# A nanobody against a mixed helix and strand surface

The CXXX repeat peptide modification system protein from Eubacteriales poses a problem of mixed chemistry. Its binding site sets aromatic rings among charged side chains, across helices and strands, so a binder has to cover greasy surface without leaving buried polar groups unpaired. All structures and binding outcomes here were computed, and none was measured.

Target sequence: MMNHIKVGKVTVAEKNFMLPIYNRRASLEELILTVSEKVHPDLYGKINNDLASTRIEYDNWWQKMQQKYSWKVNQNGYWIMDFNTCEVMLNEECEQANV

Starting nanobody sequence: QVQLQESGGGLVQAGGSLKLSCTASGLYFSLYKMGWFRQIARKKREFVASIISYIDITNYLDSVKGRFIISRDDAKNTLYLQMNSLKPEDTAVYYCAAMEFRPRAGSSESKIYWGQGTQVTVSS

Co-folded model of the target and the binder:
């Protein structure tokens, strides 16, 4: 079960900058799940390279937002954005007892 | 725990229709990109359709475009796949998936939650 806490918001302009990066990453992640490296090595390699550069753009945006807004951060948590509201949540998996 | 449960599969004749459902628990459904994949035995899973609730962004496998319609009801934590004009080649186990990219200080990681699957069999 995921717990979530609203930690802040980004501007509409900041969200609009991320949205195409998110969409491109999502499309590449979906595509690479379905392409066999054995059967289509050149296509797989191209998708993987494009994904690597898109991940960098994705991570750089989050890094810039963290530097600007200094949202709460947990060892077991991560940020996720609601693109409709521009709200940023700190999500974390429910901690299970180690007994 | 995050759980995805598919339903609505079954046996149908070619040209027929089925509507699959996937109910989610243990996650804040509206934050997740949702999708359907399918798998024929011993083959790699094939992407079928995905939907991002924001701006109604959908993607489809070319062979199902115009026949399948993905939708979501965030109030019910439910993802749907309306499958029309079914063909024998659509026979597969259909899986619901939730995808997120987990940014932390440093780098992000892809996480995919999978359902248990529902069998769709299209007879000729």
């Amino acid at each position: 079960m995921m717990n979530h806490i609203k930690v802040g918001k980004v501007t509409v302009a900041e969200k609009n900058f991320m949205l195409p990066i998110y969409n491109r990453r999502a499309s590449l992640e979906e595509l690479i799940l379905t392409v066999s490296e054995k059967v289509h090595p050149d296509l797989y390699g191209k998708i993987n390279n494009d994904l690597a550069s898109t991940r960098i753009e994705y991570d750089n945006w989050w890094q810039k937002m963290q530097q600007k807004y200094s949202w709460k951060v947990n060892q077991n948590g991560y940020w996720i954005m609601d693109f409709n509201t521009c709200e940023v949540m700190l999500n974390e998996e429910c901690e299970q007892a180690n007994v | 725990q995050v759980q995805l449960q598919e339903s609505g599969g079954g046996l149908v004749q070619a040209g027929g229709s089925l509507k699959l459902s996937c109910t989610a628990s243990g996650l804040y459904f509206s934050l997740y990109k949702m999708g359907w994949f399918r798998q024929i035995a011993r083959k790699k899973r094939e992407f079928v359709a995905s939907i991002i609730s924001y701006i109604d962004i959908t993607n489809y496998l070319d062979s199902v475009k115009g026949r399948f319609i993905i939708s979501r009801d965030d109030a019910k934590n439910t993802l749907y796949l309306q499958m029309n004009s079914l063909k024998p080649e659509d026979t597969a186990v259909y899986y619901c998936a939730a995808m997120e990219f987990r940014p932390r200080a440093g780098s992000s990681e892809s996480k995919i939650y999978w359902g248990q699957g529902t069998q769709v069999t299209v007879s000729s």

Residues are numbered sequentially along each chain, without an antibody numbering scheme. Every change was made in the binder, on the best design so far, called the current lead.

## The helical face

For S50->H + F101->D, the predicted binding outlook was strongly negative, and the mutant could not be placed reliably on the target. Binder S50 in CDR2 had hydrogen-bonded to target E30, while F101 in CDR3 had nestled among target Y22, R25, A26, E29 and Y58. Aspartate would replace that ring with a negative charge near target E29, a plausible penalty, though the bulkier histidine may also have contributed.

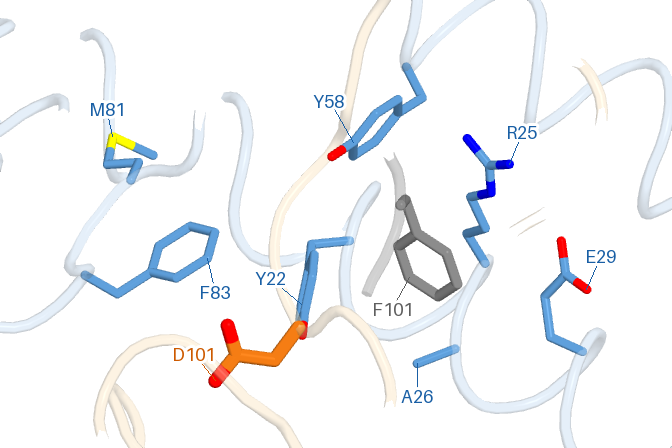
F101->D is laid onto the earlier pose near target Y22, R25, E29 and Y58, with the old side chain gray, the new one orange and target residues blue. Each close-up shows one of several predicted models, with close polar atoms joined by dashes; the text counts only contacts that most of the models share.

Following E100->D + S108->G, the modelled complex was much less stable, with no trustworthy placement. In CDR3, E100 had lain against target Y78 and hydrogen-bonded to it, and S108 had bonded to target R25 and D59. Aspartate has less reach and glycine has no hydroxyl, so either change could have removed support.

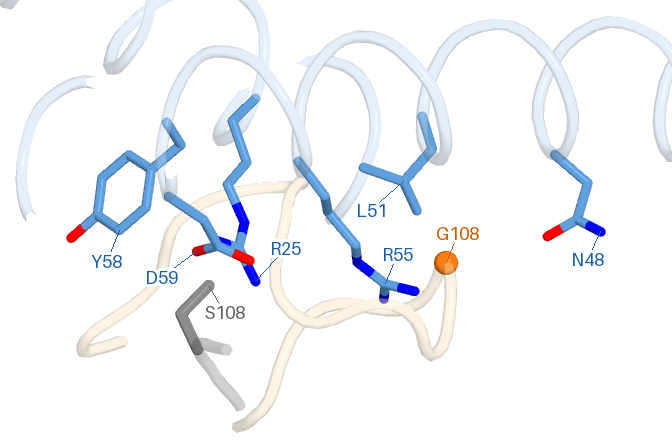
S108->G is laid onto the earlier pose beside target R25, Y58 and D59.

The call for S50->G + S53->T was that predicted binding fell sharply, again without a dependable arrangement. In CDR2, S53 had only grazed target N84, whereas glycine removed the S50 hydroxyl that bonded to target E30. That loss was a possible cause, but threonine's branching could also have disturbed the loop. The starting design remained the current lead.

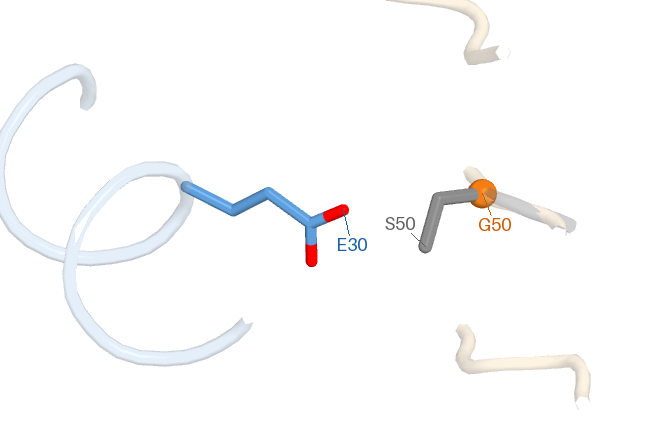
S50->G is laid onto the earlier pose next to target E30.

## CDR3 between helix and strand

With S53->P + A105->P, the binder was predicted to bind more readily. P53 rested against target Y22, and P105 in CDR3 met target V73 and W79, where alanine had made no lasting contact. Proline offers a nonpolar ring and restricts the backbone, which may have outweighed the lost hydrogen bonds from binder S50 to target E30 and from the F101 backbone to target Y58. Both changes entered the current lead.

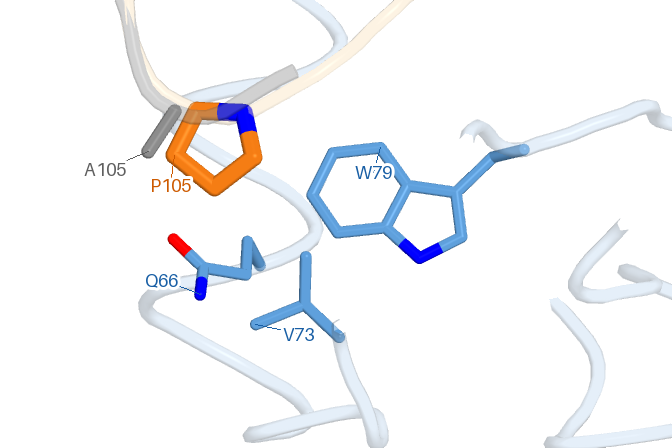
A105->P is shown with target Q66, V73 and W79.

S108->K had a strongly negative predicted outlook. Serine had bonded to target R25 and D59 and leaned on Y58, but lysine merely brushed target R55. Binder K44, in the framework, also lost its hold on target L33 through V35. Despite the nearby acid, a long cation apparently could not replace a compact hydroxyl, consistent with the earlier glycine mutant.

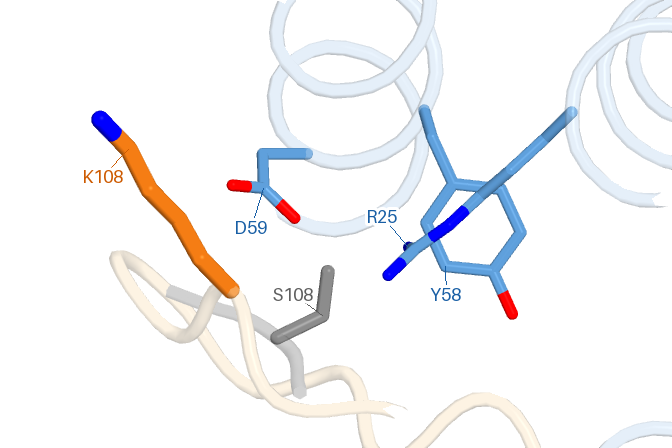
S108->K is shown beside target R25, Y58 and D59.

After E100->V + P103->A, the complex was predicted to be much more stable. Valine gave up the hydrogen bond to target Y78 and lay against target I80. Alanine lost proline's contact with target Y58 but kept W62, W79 and the backbone-to-backbone bond to W79. Binder R104 gained a bond to the target G77 backbone, and binder Y28 reached target M89. Small nonpolar groups may have seated CDR3 better along the strand, though neither change was tested alone. Both were carried forward.

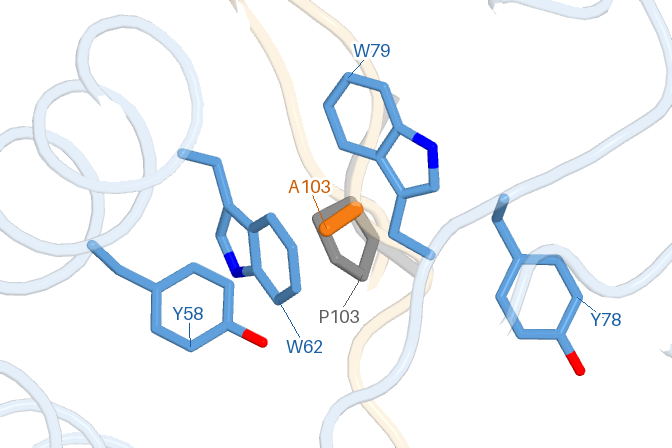
P103->A is shown among target Y58, W62, Y78 and W79.

For V100->G + F101->K, predicted binding was far down, and no reliable complex emerged. Glycine removed the side chain touching target I80, and lysine put a flexible cation near target R25, where the ring had been. Stripping nonpolar surface from adjacent positions probably undermined the loop's fit.

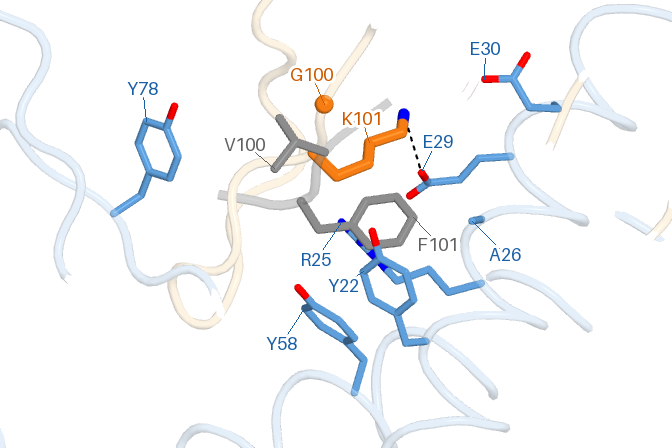
V100->G + F101->K is laid onto the earlier pose near target Y22, R25, Y58 and Y78.

## Around target A26 and E30

Carrying I52->R, the binder was expected to engage the target more readily. In the current lead, this CDR2 isoleucine had scarcely reached target N23. Arginine lay across target A26, hydrogen-bonded to S27 and formed a salt bridge with E30, its length and broad charged tip apparently suiting this polar stretch of helix. Elsewhere, binder N59 bonded to target E30, Y32 bonded to target H4, and V2 met target M2, although a few other packing contacts disappeared. This mutant became the current lead.

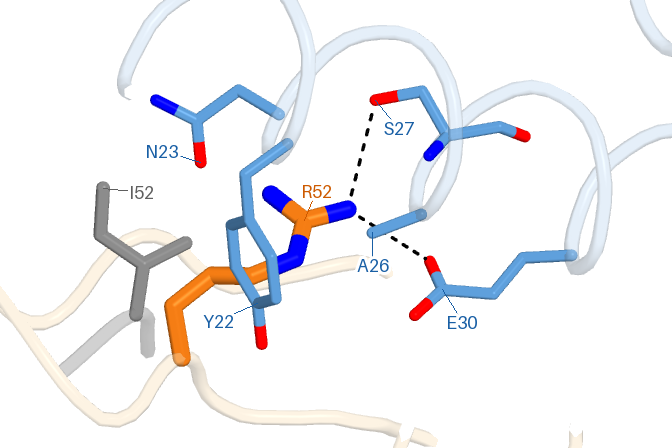
I52->R is shown with target N23, A26, S27 and E30.

The predicted outlook for Y32->T + K33->W, both in CDR1, was negative. Tyrosine had bonded to target H4 and Y78 and covered I80, whereas threonine hardly reached I80. Tryptophan still touched and hydrogen-bonded to target E30, but could not reproduce lysine's salt bridge. Binder V100 also lost target I80. Reduced strand coverage and lost charge pairing were both plausible costs.

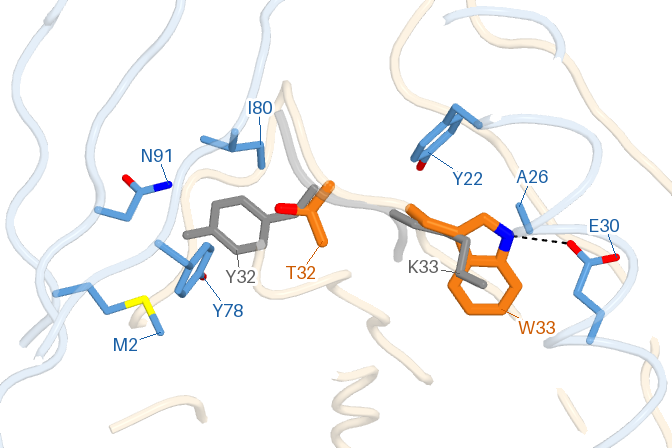
Y32->T + K33->W is shown with target E30, Y78 and I80.

Following F101->L + R102->K, the modelled complex was far less stable. Leucine kept target Y22, R25 and Y58 but no longer reached A26 or E29. Lysine retained arginine's contact with target Y78 and added a salt bridge to E93, while binder V100 slipped off target I80. The new charge pair evidently did not compensate, perhaps because an exposed salt bridge competes with water.

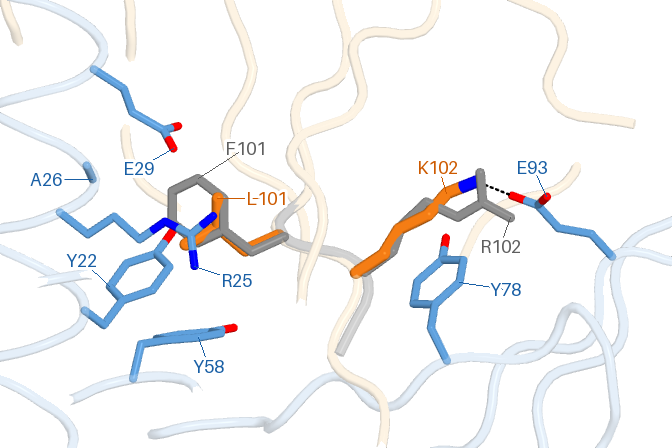
F101->L + R102->K is shown with target Y22, R25, Y58, Y78 and E93.

The call for L27->K + R52->K was that predicted binding went down. K27 in CDR1 made fuller contact with target H4 than leucine had. K52 bonded to target S27 and the N23 backbone but lost the A26 contact and the E30 salt bridge, and binder Y32 lost its bonds to target H4 and Y78. Positive charge alone seemed insufficient at position 52, though the accompanying change left that uncertain.

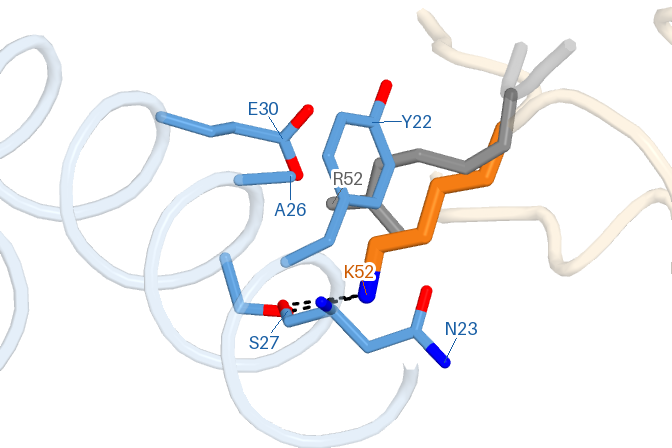
R52->K is shown beside target N23, A26, S27 and E30.

## The strand edge and neighbouring loops

With Y28->N, the binder was predicted to bind about as before. Asparagine in this CDR1 position touched target H4 just as tyrosine had, suggesting that the ring was dispensable. The bond from binder Y32 to target H4 disappeared at little apparent cost. The current lead kept Y28.

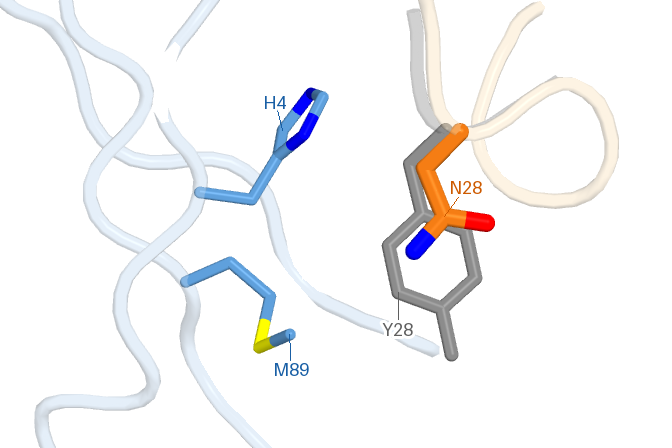
Y28->N is shown near target H4 and M89.

R104->G had a negative predicted outlook. This CDR3 arginine had bonded to the target G77 backbone and lain along Y78, while glycine only skimmed target W79. Binder P105 also lost target W79. Removing the side chain probably cost an anchor and loosened the loop, despite new backbone bonds elsewhere.

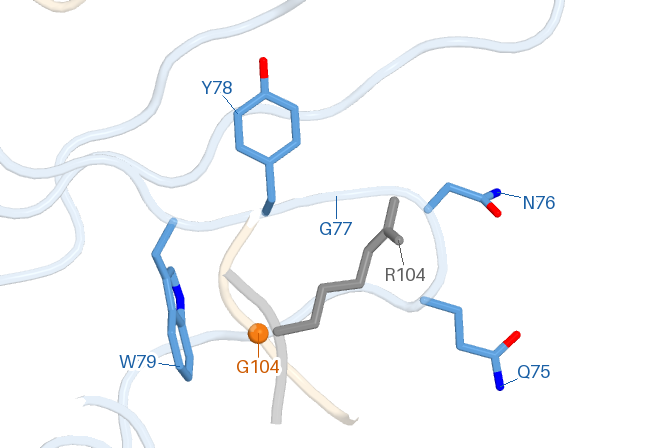
R104->G is shown with target G77, Y78 and W79.

## The surfaces around target Y22 and Y78

After I57->N + F101->H, the complex was predicted to be less stable. Position 57 in CDR2 remained at the fringe of target N23. Histidine kept target Y22, R25 and Y58 and hydrogen-bonded to E29, but lost A26, as did binder R52. A smaller, more polar ring may have covered the helix less well.

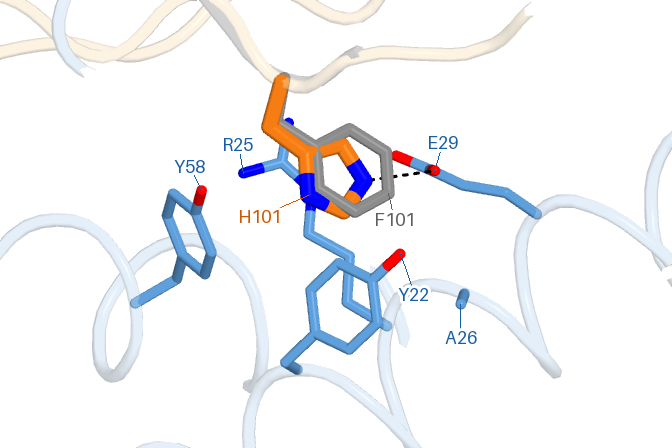
F101->H is shown among target Y22, R25, A26, E29 and Y58.

For P53->Q + F101->L, predicted binding was down. Glutamine exchanged proline's nonpolar contact with target Y22 for a hydrogen bond, and leucine again fell short of target A26 and E29. Binder Y32 lost target Y78 and I80. The decline was smaller than when leucine accompanied R102->K, suggesting that the partner changes mattered too.

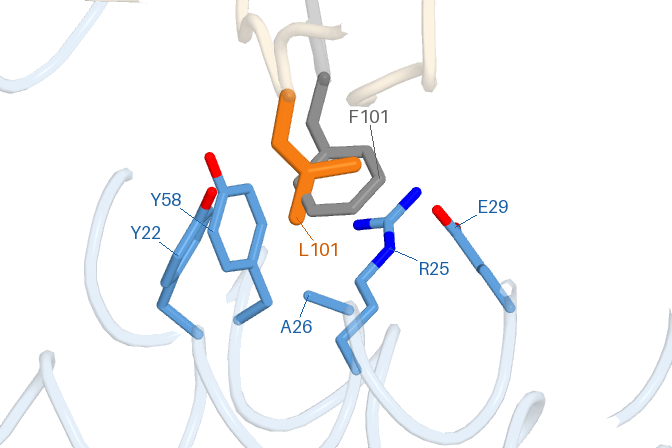
F101->L is shown with target Y22, R25, A26, E29 and Y58.

Given Y54->N, the binder was expected to hold the target much as before. This CDR2 tyrosine had touched target L19, F83 and N84. Asparagine kept N84 and bonded to target D82, with a further bond between its own backbone and N84. Polar contacts apparently offset the lost ring, and the current lead stayed unchanged.

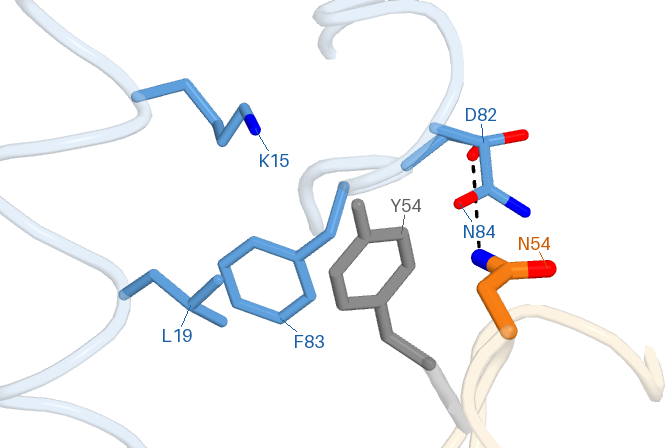
Y54->N is shown near target L19, D82, F83 and N84.

The predicted outlook for F101->W + A103->I was negative. Tryptophan kept all of phenylalanine's partners and added a bond to target E29. Isoleucine kept target W62 and W79 and reached Y58. These contacts did not explain the decline, although the loss of the bond from the binder S108 backbone to target D59 hinted that extra bulk had shifted CDR3.

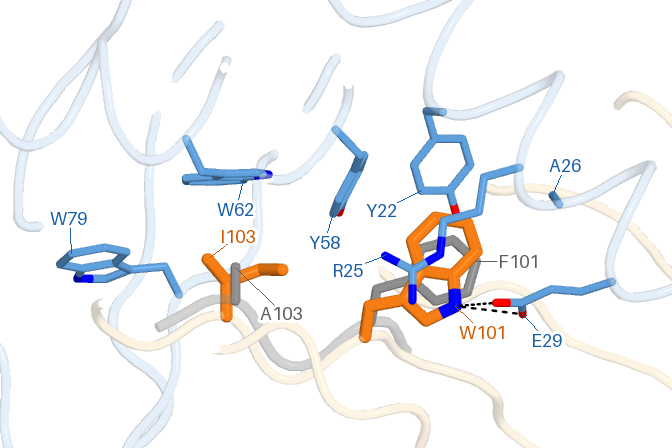
F101->W + A103->I is shown with target Y22, E29, Y58, W62 and W79.

Following V100->W + R104->M, the modelled complex was much less stable. Tryptophan spread beyond target Y78 and I80 to W79 and N91, and bonded to the W79 backbone. Methionine stayed against target Y78 but could not make arginine's bond to the G77 backbone, and binder Y32 lost its bond to target Y78. As with glycine at 104, losing that anchor may have hurt, and the large ring may have crowded its neighbours.

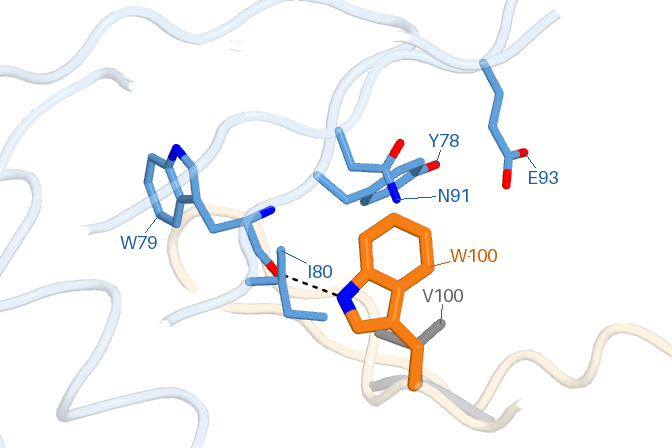
V100->W is shown with target Y78, W79, I80 and N91.

## What the target asks of a binder

The best design carried I52->R + S53->P + E100->V + P103->A + A105->P. It was predicted to bind far better than the start, with a confidently modelled interface.

Final nanobody sequence: QVQLQESGGGLVQAGGSLKLSCTASGLYFSLYKMGWFRQIARKKREFVASIRPYIDITNYLDSVKGRFIISRDDAKNTLYLQMNSLKPEDTAVYYCAAMVFRARPGSSESKIYWGQGTQVTVSS

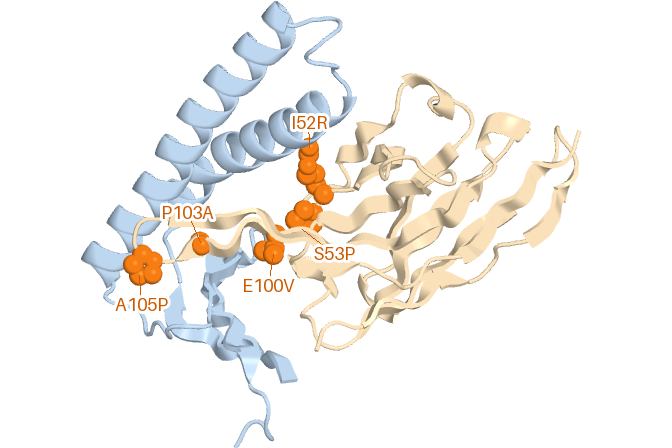
The whole final complex is shown with the target pale blue, the binder pale orange and the side chains that differ from the start as orange spheres.

On the helices, the predictions favor phenylalanine at binder 101, between target Y22 and Y58. Every mutant replacing it fared worse, although each carried another change. They also favor a small hydroxyl at 108 for target R25 and D59, and arginine at 52 reaching target S27 and E30, supported by binder K33 and S50.

Along the strand from target Y78 to I80, the predictions favor compact nonpolar residues at binder 100, 103 and 105, with Y32 covering target I80 and R104 bonding to the G77 backbone. Proline at 53 appears to suit target Y22. Support for these choices, apart from R104, came from paired changes. Binder positions 28 and 54 each tolerated asparagine.

The predictions argue against charge at binder 101, lysine at 108, glycine at the anchoring positions and added bulk at 100 or 103. They favor side chains that fit while preserving their neighbours' contacts over those that simply touch more of the target.